# Designing an antibody Fv against a YbjN domain-containing protein

The target, a bacterial YbjN domain-containing protein: MVNREDVVNFLHRMDLEFEEVAEGMWTAYPDEQDGGAPLVINHAPPLLVFRLKVLDVPQDQQKCSDLYRALLRANATELVHAAYGLEEDDVILTESLELENLDFNEFQATVDSFQMALATHLDSLAGYRDC

The starting Fv, with each chain numbered sequentially: VH: EVQLVESGGGLVQPGGSLRLSCAASGFTFSEDIMNWVRQAPGKGLEWVGQINNQSNDYTTHYAESVKGRFTISRDDSKNSLYLQMNSLKTEDTAVYYCARQSVFHLARFYWGQGTTVTVSS VL: DIVMTQTPLSLSVTPGQPASISCKSSQSVTLRNRITFLNWVLQKPGQSPQRLIYEATKRASGVPDRFSGSGSGTDFTLKISRVEAEDVGVYYCMQVRKPVTFGQGTKLEIK

Structure prediction before any mutation:
């Protein structure tokens, strides 16, 4: 069972800048360029939870409807790992891994998938900001 | 939308006890750090204490002014936060706010509507 | 504990004019030049505190763009480009990286 020390070791092996911001909660910065939101990682047995804010939900209801359709299509056809979701006023990208038998390759693949999803979708989603 | 509704405030004599409740909705309550903050009449905001989530063993921390007299607890199955206040003093008179600190949306701090506690003879 | 110091403690502003509030922390609340654990809240008369700025610079949902935050480390500023009547109230800076602490508050009034 992967414990908190194991997660710290995975982060070191990724050579990521990270910090523990609360017990069992880390922020990591896989992109050294400034302006990206932090990848938040939470050790919450039986799961390791990854979340990243992508953009604010727009206030215009029509833009919201178009955005949600685009996110659902991306979930269904474009993402290999992770999914877009809504949390409060945020569009997020999220993934949960079972801690049982979790290894570094699965951890790395998940982080890489977040990076790839943002690289693929960031420009197309930017049009929904601030209706 | 995040909603925090406090209840249980009222008038109590010095030395008495009171239990405040906070009903939460619109977020995954079990994941977050919950706080109590108070404001005496005409004064600024004062942090009272916090309680962590289950993954962190519900660890609590308190302001020195209330340590030993106040106890924070939570019931994740009811999405509820509690403040047990014992040995109340007149300086505990305040509006008490339930506050959510989002662990995934770092630096975000969400406020309830408040409930008034008056400690007087 | 991190001490938060606001200046000024009271501010009287003619409608349409700018306002600026300073907040200093006794320790850095910025994580490795990345995330700043500094919030601004507004408490309008008779209301609970409401979120205004988080992470020193980011406007909470529904906050007009005349509000802006700046700073990092230990020195922070809230600016209102054009004060309106609805902006009256008490402004608090607060840090949320360690046990939460608040500035003393800055009361904004209309001249």
């Amino acid at each position: 069972m992967v414990n908190r020390e194991d997660v710290v070791n995975f982060l070191h092996r990724m050579d990521l800048e990270f910090e523990e911001v609360a017990e069992g909660m880390w922020t990591a910065y896989p992109d050294e360029q400034d302006g990206g939101a932090p990848l938040v990682i939470n050790h919450a047995p039986p799961l390791l939870v990854f979340r990243l804010k992508v953009l604010d939900v727009p206030q215009d209801q029509q833009k919201c409807s178009d955005l949600y359709r685009a996110l659902l299509r991306a979930n269904a056809t474009e993402l290999v790992h992770a999914a877009y979701g809504l949390e409060e006023d945020d569009v997020i990208l999220t993934e949960s891994l079972e801690l049982e038998n979790l290894d570094f390759n699965e951890f790395q693949a998940t982080v890489d998938s977040f990076q790839m999803a943002l690289a693929t979708h960031l420009d197309s989603l930017a049009g929904y900001r601030d209706c | 939308e995040v909603q925090l509704v406090e209840s249980g405030g009222g008038l109590v004599q010095p030395g008495g006890s009171l239990r405040l409740s906070c009903a939460a909705s619109g977020f995954t309550f079990s994941e977050d750090i919950m706080n109590w903050v108070r404001q005496a009449p005409g004064k600024g905001l004062e942090w009272v204490g916090q309680i962590n989530n289950q993954s962190n063993d519900y660890t609590t921390h308190y302001a020195e002014s209330v340590k030993g007299r106040f106890t924070i607890s939570r019931d994740d199955s009811k999405n509820s936060l509690y403040l047990q206040m014992n040995s109340l003093k007149t300086e505990d008179t305040a509006v008490y706010y339930c506050a959510r600190q989002s662990v995934f949306h770092l630096a975000r701090f969400y406020w309830g509507q408040g409930t008034t506690v008056t400690v007087s003879s | 504990d991190i001490v938060m110091t606001q200046t000024p403690l009271s501010l009287s502003v003619t409608p349409g004019q700018p306002a600026s509030i300073s907040c200093k922390s006794s320790q850095s609340v910025t994580l490795r030049n990345r995330i700043t654990f500094l919030n601004w809240v507004l408490q309008k008369p008779g209301q609970s505190p409401q979120r205004l700025i988080y992470e020193a610079t980011k406007r909470a949902s529904g906050v007009p763009d005349r509000f802006s935050g700046s700073g990092s480390g230990t020195d922070f500023t809230l600016k209102i480009s054009r004060v309106e009547a609805e902006d009256v109230g008490v402004y608090y800076c607060m840090q949320v990286r360690k046990p939460v602490t608040f500035g003393q508050g800055t009361k904004l009034e209309i001249k």

Every structure and outcome here is a computed prediction, and nothing rests on a binding measurement.

## Light CDR1 and the target's E17–V21 stretch

What happens when light L31→Y puts an aromatic ring into CDR1?

The design ranks far worse than the starting Fv, which stays on as the incumbent, the best design so far. Light L31 rests against target strand residues E19 and V21, whereas the tyrosine version cannot be placed on the target with confidence. The larger ring may not fit where leucine does, though there are no reliable new contacts to confirm this.

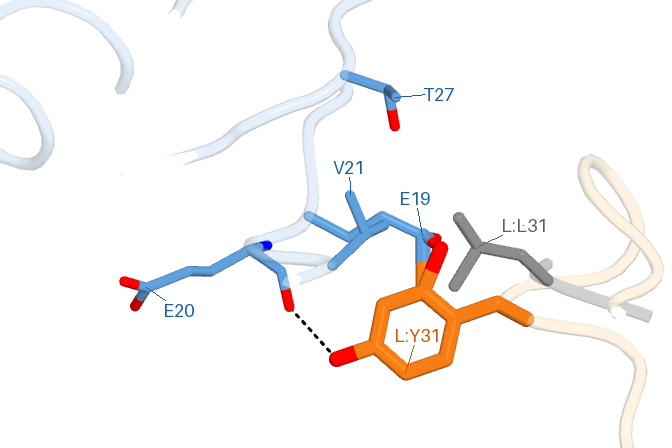
Light L31→Y, with the old side chain in gray, the new one in orange, and target E19, E20, V21 and T27 in blue. These views use one predicted model apiece and draw its polar contacts as dashes; only those that persist from model to model count as bonds in the text.

How does light R32→S, which shortens the next side chain and removes its charge, compare?

It ranks better and becomes the incumbent. The arginine hydrogen-bonds to the backbone of target F18, while the serine bonds to target E19 instead. A short side chain gives up less freedom when it forms a hydrogen bond, which might help. Despite its acidic surroundings, the arginine has no salt bridge to lose.

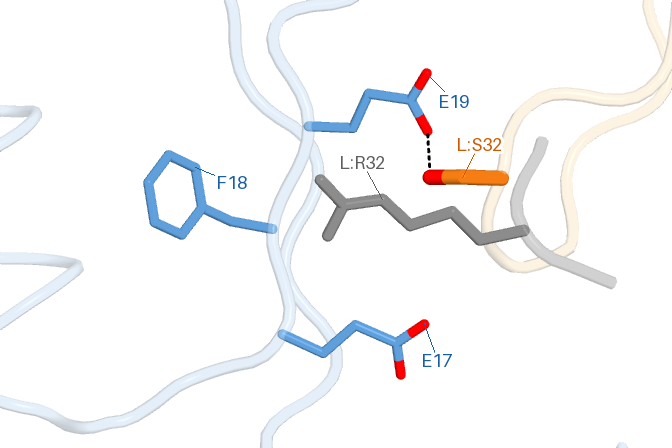
Light R32→S beside target E17, F18 and E19.

## The CDR2 loops and light CDR3

In heavy CDR2, what follows from trading a hydroxyl for a branched hydrocarbon with S55→V?

The result ranks far worse, and the serine stays. Heavy S55 lies against target A44 and uses its backbone to hydrogen-bond to R4, in a target helix. With valine, the modelled complex has no dependable arrangement. Branching so near the main chain could crowd target A44 or disfavor the loop's shape, but both ideas are inferences from the old contacts.

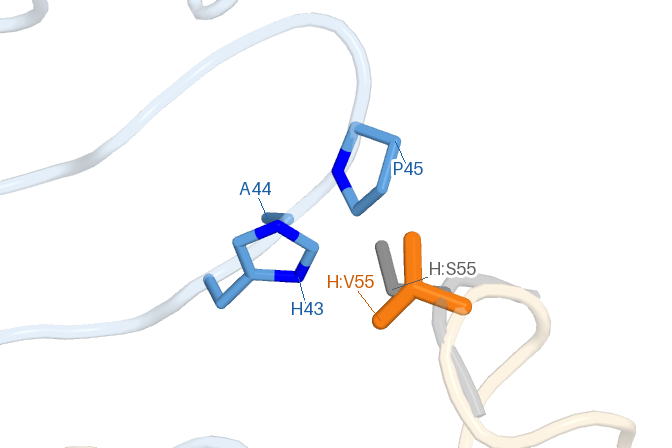
Heavy S55→V near target H43, A44 and P45.

Where does light S61→D, which adds a negative charge to CDR2, leave the design?

It ranks worse than the incumbent and is dropped. Light S61 only grazes target loop residue D89, but an aspartate there brings like charges close together. Repulsion is the likely cost, so even a marginal contact can restrict the choice of charge.

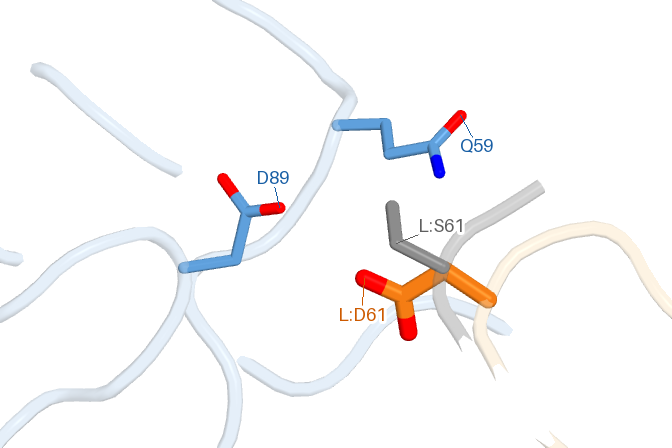
Light S61→D with target Q59 and D89.

What does light K98→I do by making a charged CDR3 position hydrophobic?

This design also ranks worse, so the lysine is retained. Neither side chain holds a lasting contact with the target, and the contacts do not explain the decline.

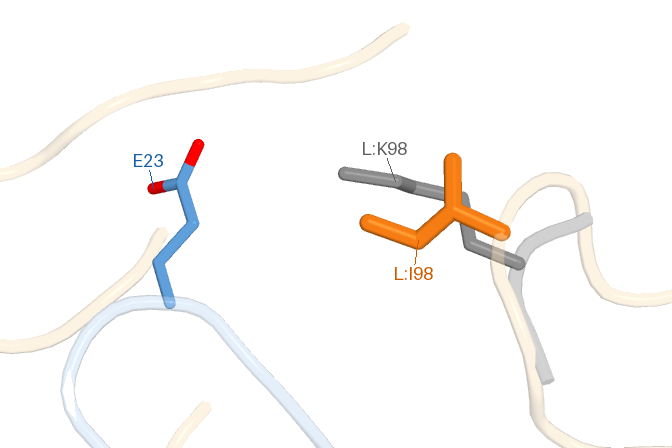
Light K98→I and target E23.

And heavy D57→N, which removes a charge from CDR2 while preserving the side chain's shape?

The ranking is essentially unchanged, and the incumbent stands. Neither aspartate nor asparagine engages the target consistently, which fits an indifference to this charge. Elsewhere, heavy L106 loses its contact with target V21 at no evident cost.

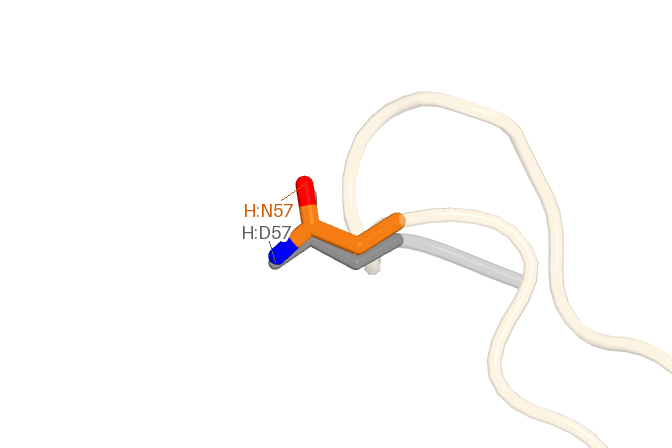
Heavy D57→N, with no target residue close enough to draw.

## Heavy CDR3 around target M25

How does the design fare when heavy A107→F gives a CDR3 position a much larger side chain?

It ranks better and takes over as the incumbent. The alanine has no persistent partner, whereas the phenylalanine reaches target strand residue M25, and methionine's flexible, sulfur-containing side chain generally suits an aromatic ring.

Other contacts shift too. Heavy H105 now leans on target E87, light Y54 hydrogen-bonds to target K53, and light S61 settles against target D89, while heavy L106 parts from target V21. The gain may reflect this wider adjustment as well as the ring's own contact.

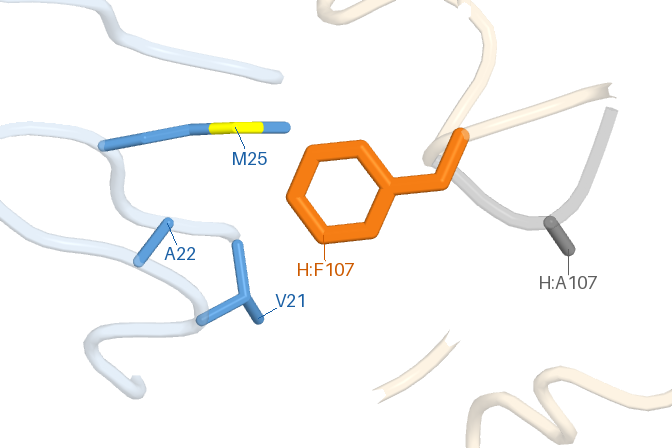
Heavy A107→F next to target V21, A22 and M25.

What comes of adding one carbon in the same loop, through heavy V103→L?

The two designs rank about level, and valine is kept. Both side chains sit against target M25. The position appears to accept either aliphatic shape, with no new partner for the extra length.

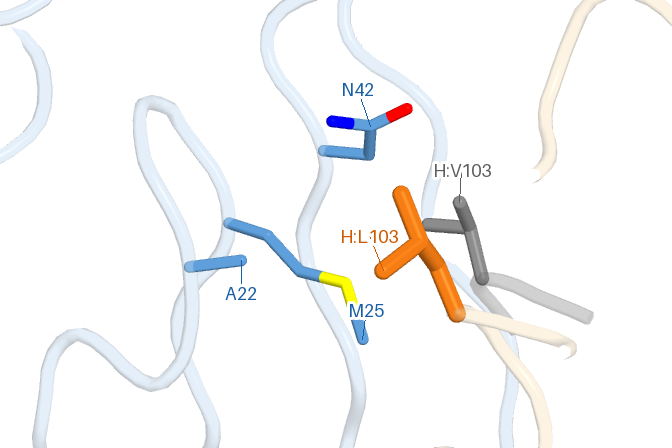
Heavy V103→L among target A22, M25 and N42.

## Light CDR1 and CDR3

Suppose light R34→W replaces a CDR1 charge with a broad ring: how does that rank?

It ranks far worse, leaving the incumbent in place. Light R34 forms a salt bridge with target E17 and lies along target Y29, both in loops. Tryptophan loses the salt bridge and merely brushes the tyrosine. Arginine's flat, charged tip can serve an acid and an aromatic neighbor at once, which is probably why ring area alone is a poor substitute.

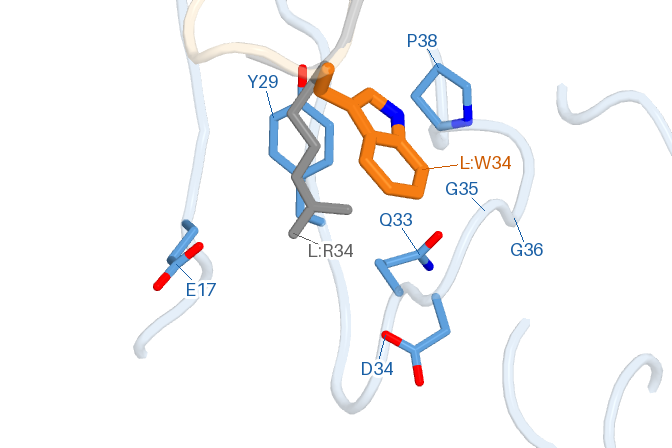
Light R34→W with target residues including E17, Y29, Q33 and P38.

What about light R97→K, which exchanges one positive residue for another in CDR3?

The ranking hardly moves, and the mutation is not carried forward. The arginine hydrogen-bonds to the backbone of target V21, while the lysine finds no stable contact. That bond apparently contributes little, so a contact seen in a model need not be an essential one.

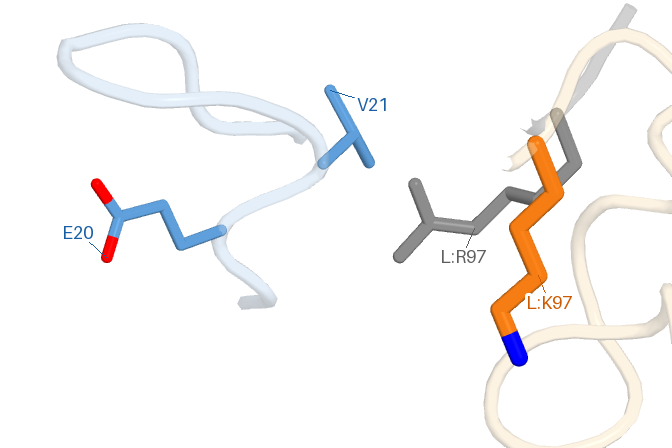
Light R97→K alongside target E20 and V21.

## Heavy CDR3 and the target's acidic E87–D90 segment

What is the effect of heavy H105→Q, a flexible amide in place of a CDR3 ring?

The design ranks far better and is the new incumbent. The histidine rests on target E87 and hydrogen-bonds to it and to target D90. Glutamine still rests on E87 and bonds to D90, but it now bonds to the E87 backbone and to target E88 as well. Meanwhile, heavy Y110 gives up its own hydrogen bond to E88. An amide on a flexible stem can plausibly meet this cluster of oxygen atoms at better angles than a rigid ring can.

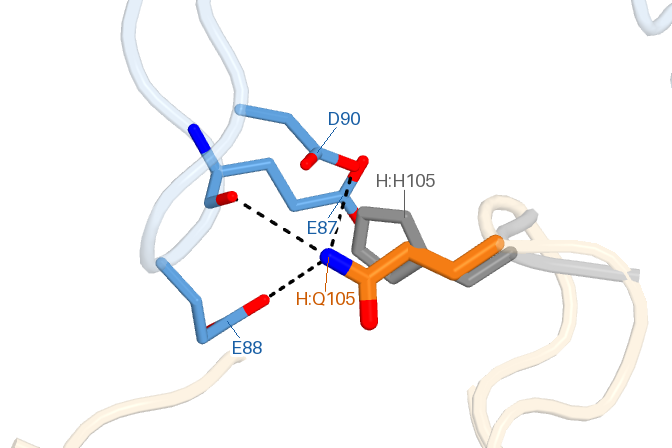
Heavy H105→Q facing target E87, E88 and D90.

How does a large polar ring do at that position, in heavy Q105→Y?

Tyrosine ranks worse, so glutamine remains. The new residue preserves the hydrogen bonds to the target's E87 backbone and to D90, and it spreads across E87, E88 and D90. The bond to target E88 passes back to heavy Y110, and heavy F107 gains a contact with target A22.

However, heavy L106 leaves target V40, and heavy R108 loses its salt bridge to target D90, although it also escapes the like charge of target K53. The ring seems to gain its contacts by displacing its neighbors, at a net cost.

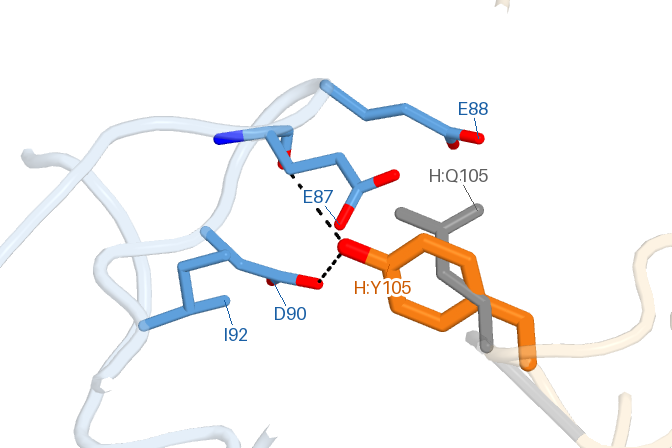
Heavy Q105→Y with target E87, E88, D90 and I92.

## The target strands from E19 to M25

Back in light CDR1, what results when S32→K restores a long, positive side chain?

It is roughly a tie, and serine stays. The hydrogen bond to target E19 gives way to simple packing against that residue, and a salt bridge appears elsewhere, between light R51 and target D89. These changes may offset each other. Since lysine matches serine here, neither length nor positive charge alone explains why serine outranks the original arginine.

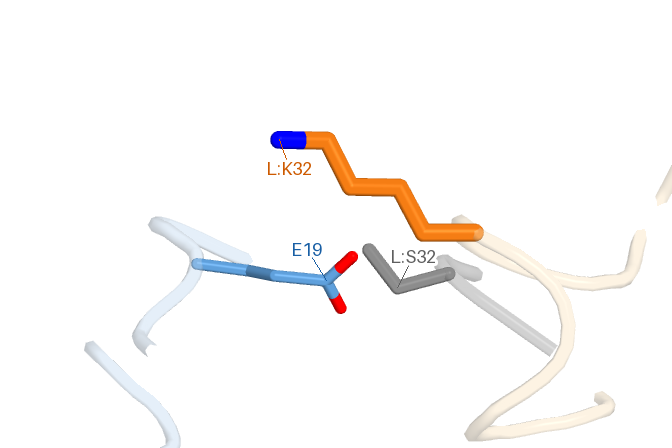
Light S32→K beside target E19.

How does heavy F107→L compare, keeping this CDR3 position hydrophobic but removing the ring?

Leucine ranks far worse and is discarded. The phenylalanine's contact with target M25 is replaced by a glancing touch on target V21, and heavy L106 loses hold of target V40. Neither alanine nor leucine engages M25 from this position, which suggests that the ring's reach and flat shape matter beyond its hydrophobicity.

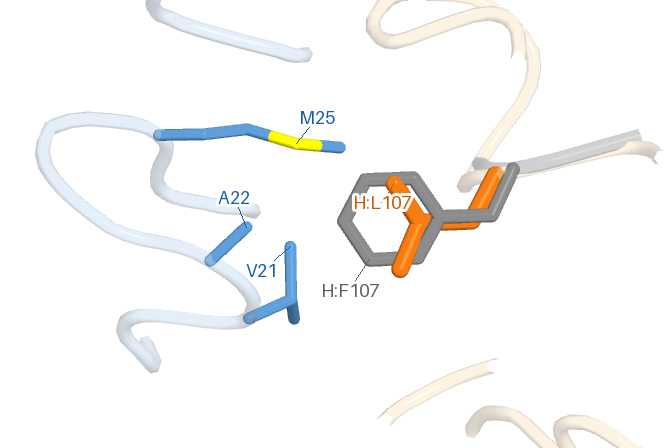
Heavy F107→L near target V21, A22 and M25.

With glutamine now at heavy 105, what does heavy V103→L do in the same loop?

Once again it ranks on a par with the incumbent, which keeps its valine. Either residue contacts target M25, so the tolerance at this position holds with both histidine and glutamine nearby.

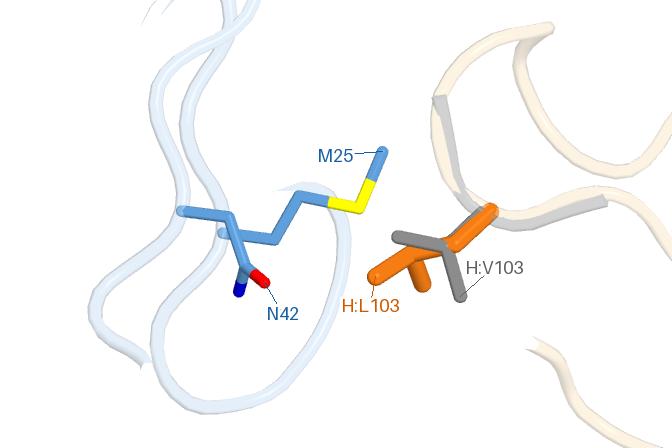
Heavy V103→L with target M25 and N42.

## The whole interface

The best design overall carries light R32→S + heavy A107→F + heavy H105→Q. It ranks far better than the starting Fv, and its interface is predicted with confidence.

Its sequence: VH: EVQLVESGGGLVQPGGSLRLSCAASGFTFSEDIMNWVRQAPGKGLEWVGQINNQSNDYTTHYAESVKGRFTISRDDSKNSLYLQMNSLKTEDTAVYYCARQSVFQLFRFYWGQGTTVTVSS VL: DIVMTQTPLSLSVTPGQPASISCKSSQSVTLSNRITFLNWVLQKPGQSPQRLIYEATKRASGVPDRFSGSGSGTDFTLKISRVEAEDVGVYYCMQVRKPVTFGQGTKLEIK

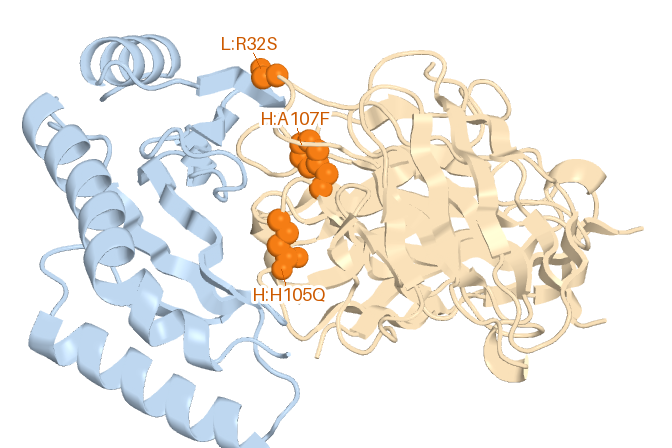
The final complex, with the target in pale blue, the binder in pale orange and the side chains that differ from the start as orange spheres.

The predictions favor a heavy CDR3 that is hydrophobic toward the target's strands and polar toward its acidic segment. On the strands, they prefer an aromatic ring at heavy 107 against target M25 and accept valine or leucine at heavy 103. At target E87, E88 and D90, they prefer a flexible amide at heavy 105 to either ring tried. Heavy F104 covers target V40, N42, V49 and R51, while heavy E31, R100 and R108 form salt bridges with target R51, E88 and D90 respectively, though no mutation tests these positions.

Beyond that loop, the predictions favor leucine at light 31, arginine at light 34 for target E17 and Y29, and a small serine at heavy 55. Serine and lysine serve about equally at light 32. The changes to avoid are bulky rings at light 31 and 34, valine at heavy 55, leucine at heavy 107, an acid at light 61 beside target D89 and, for reasons the contacts leave open, isoleucine at light 98.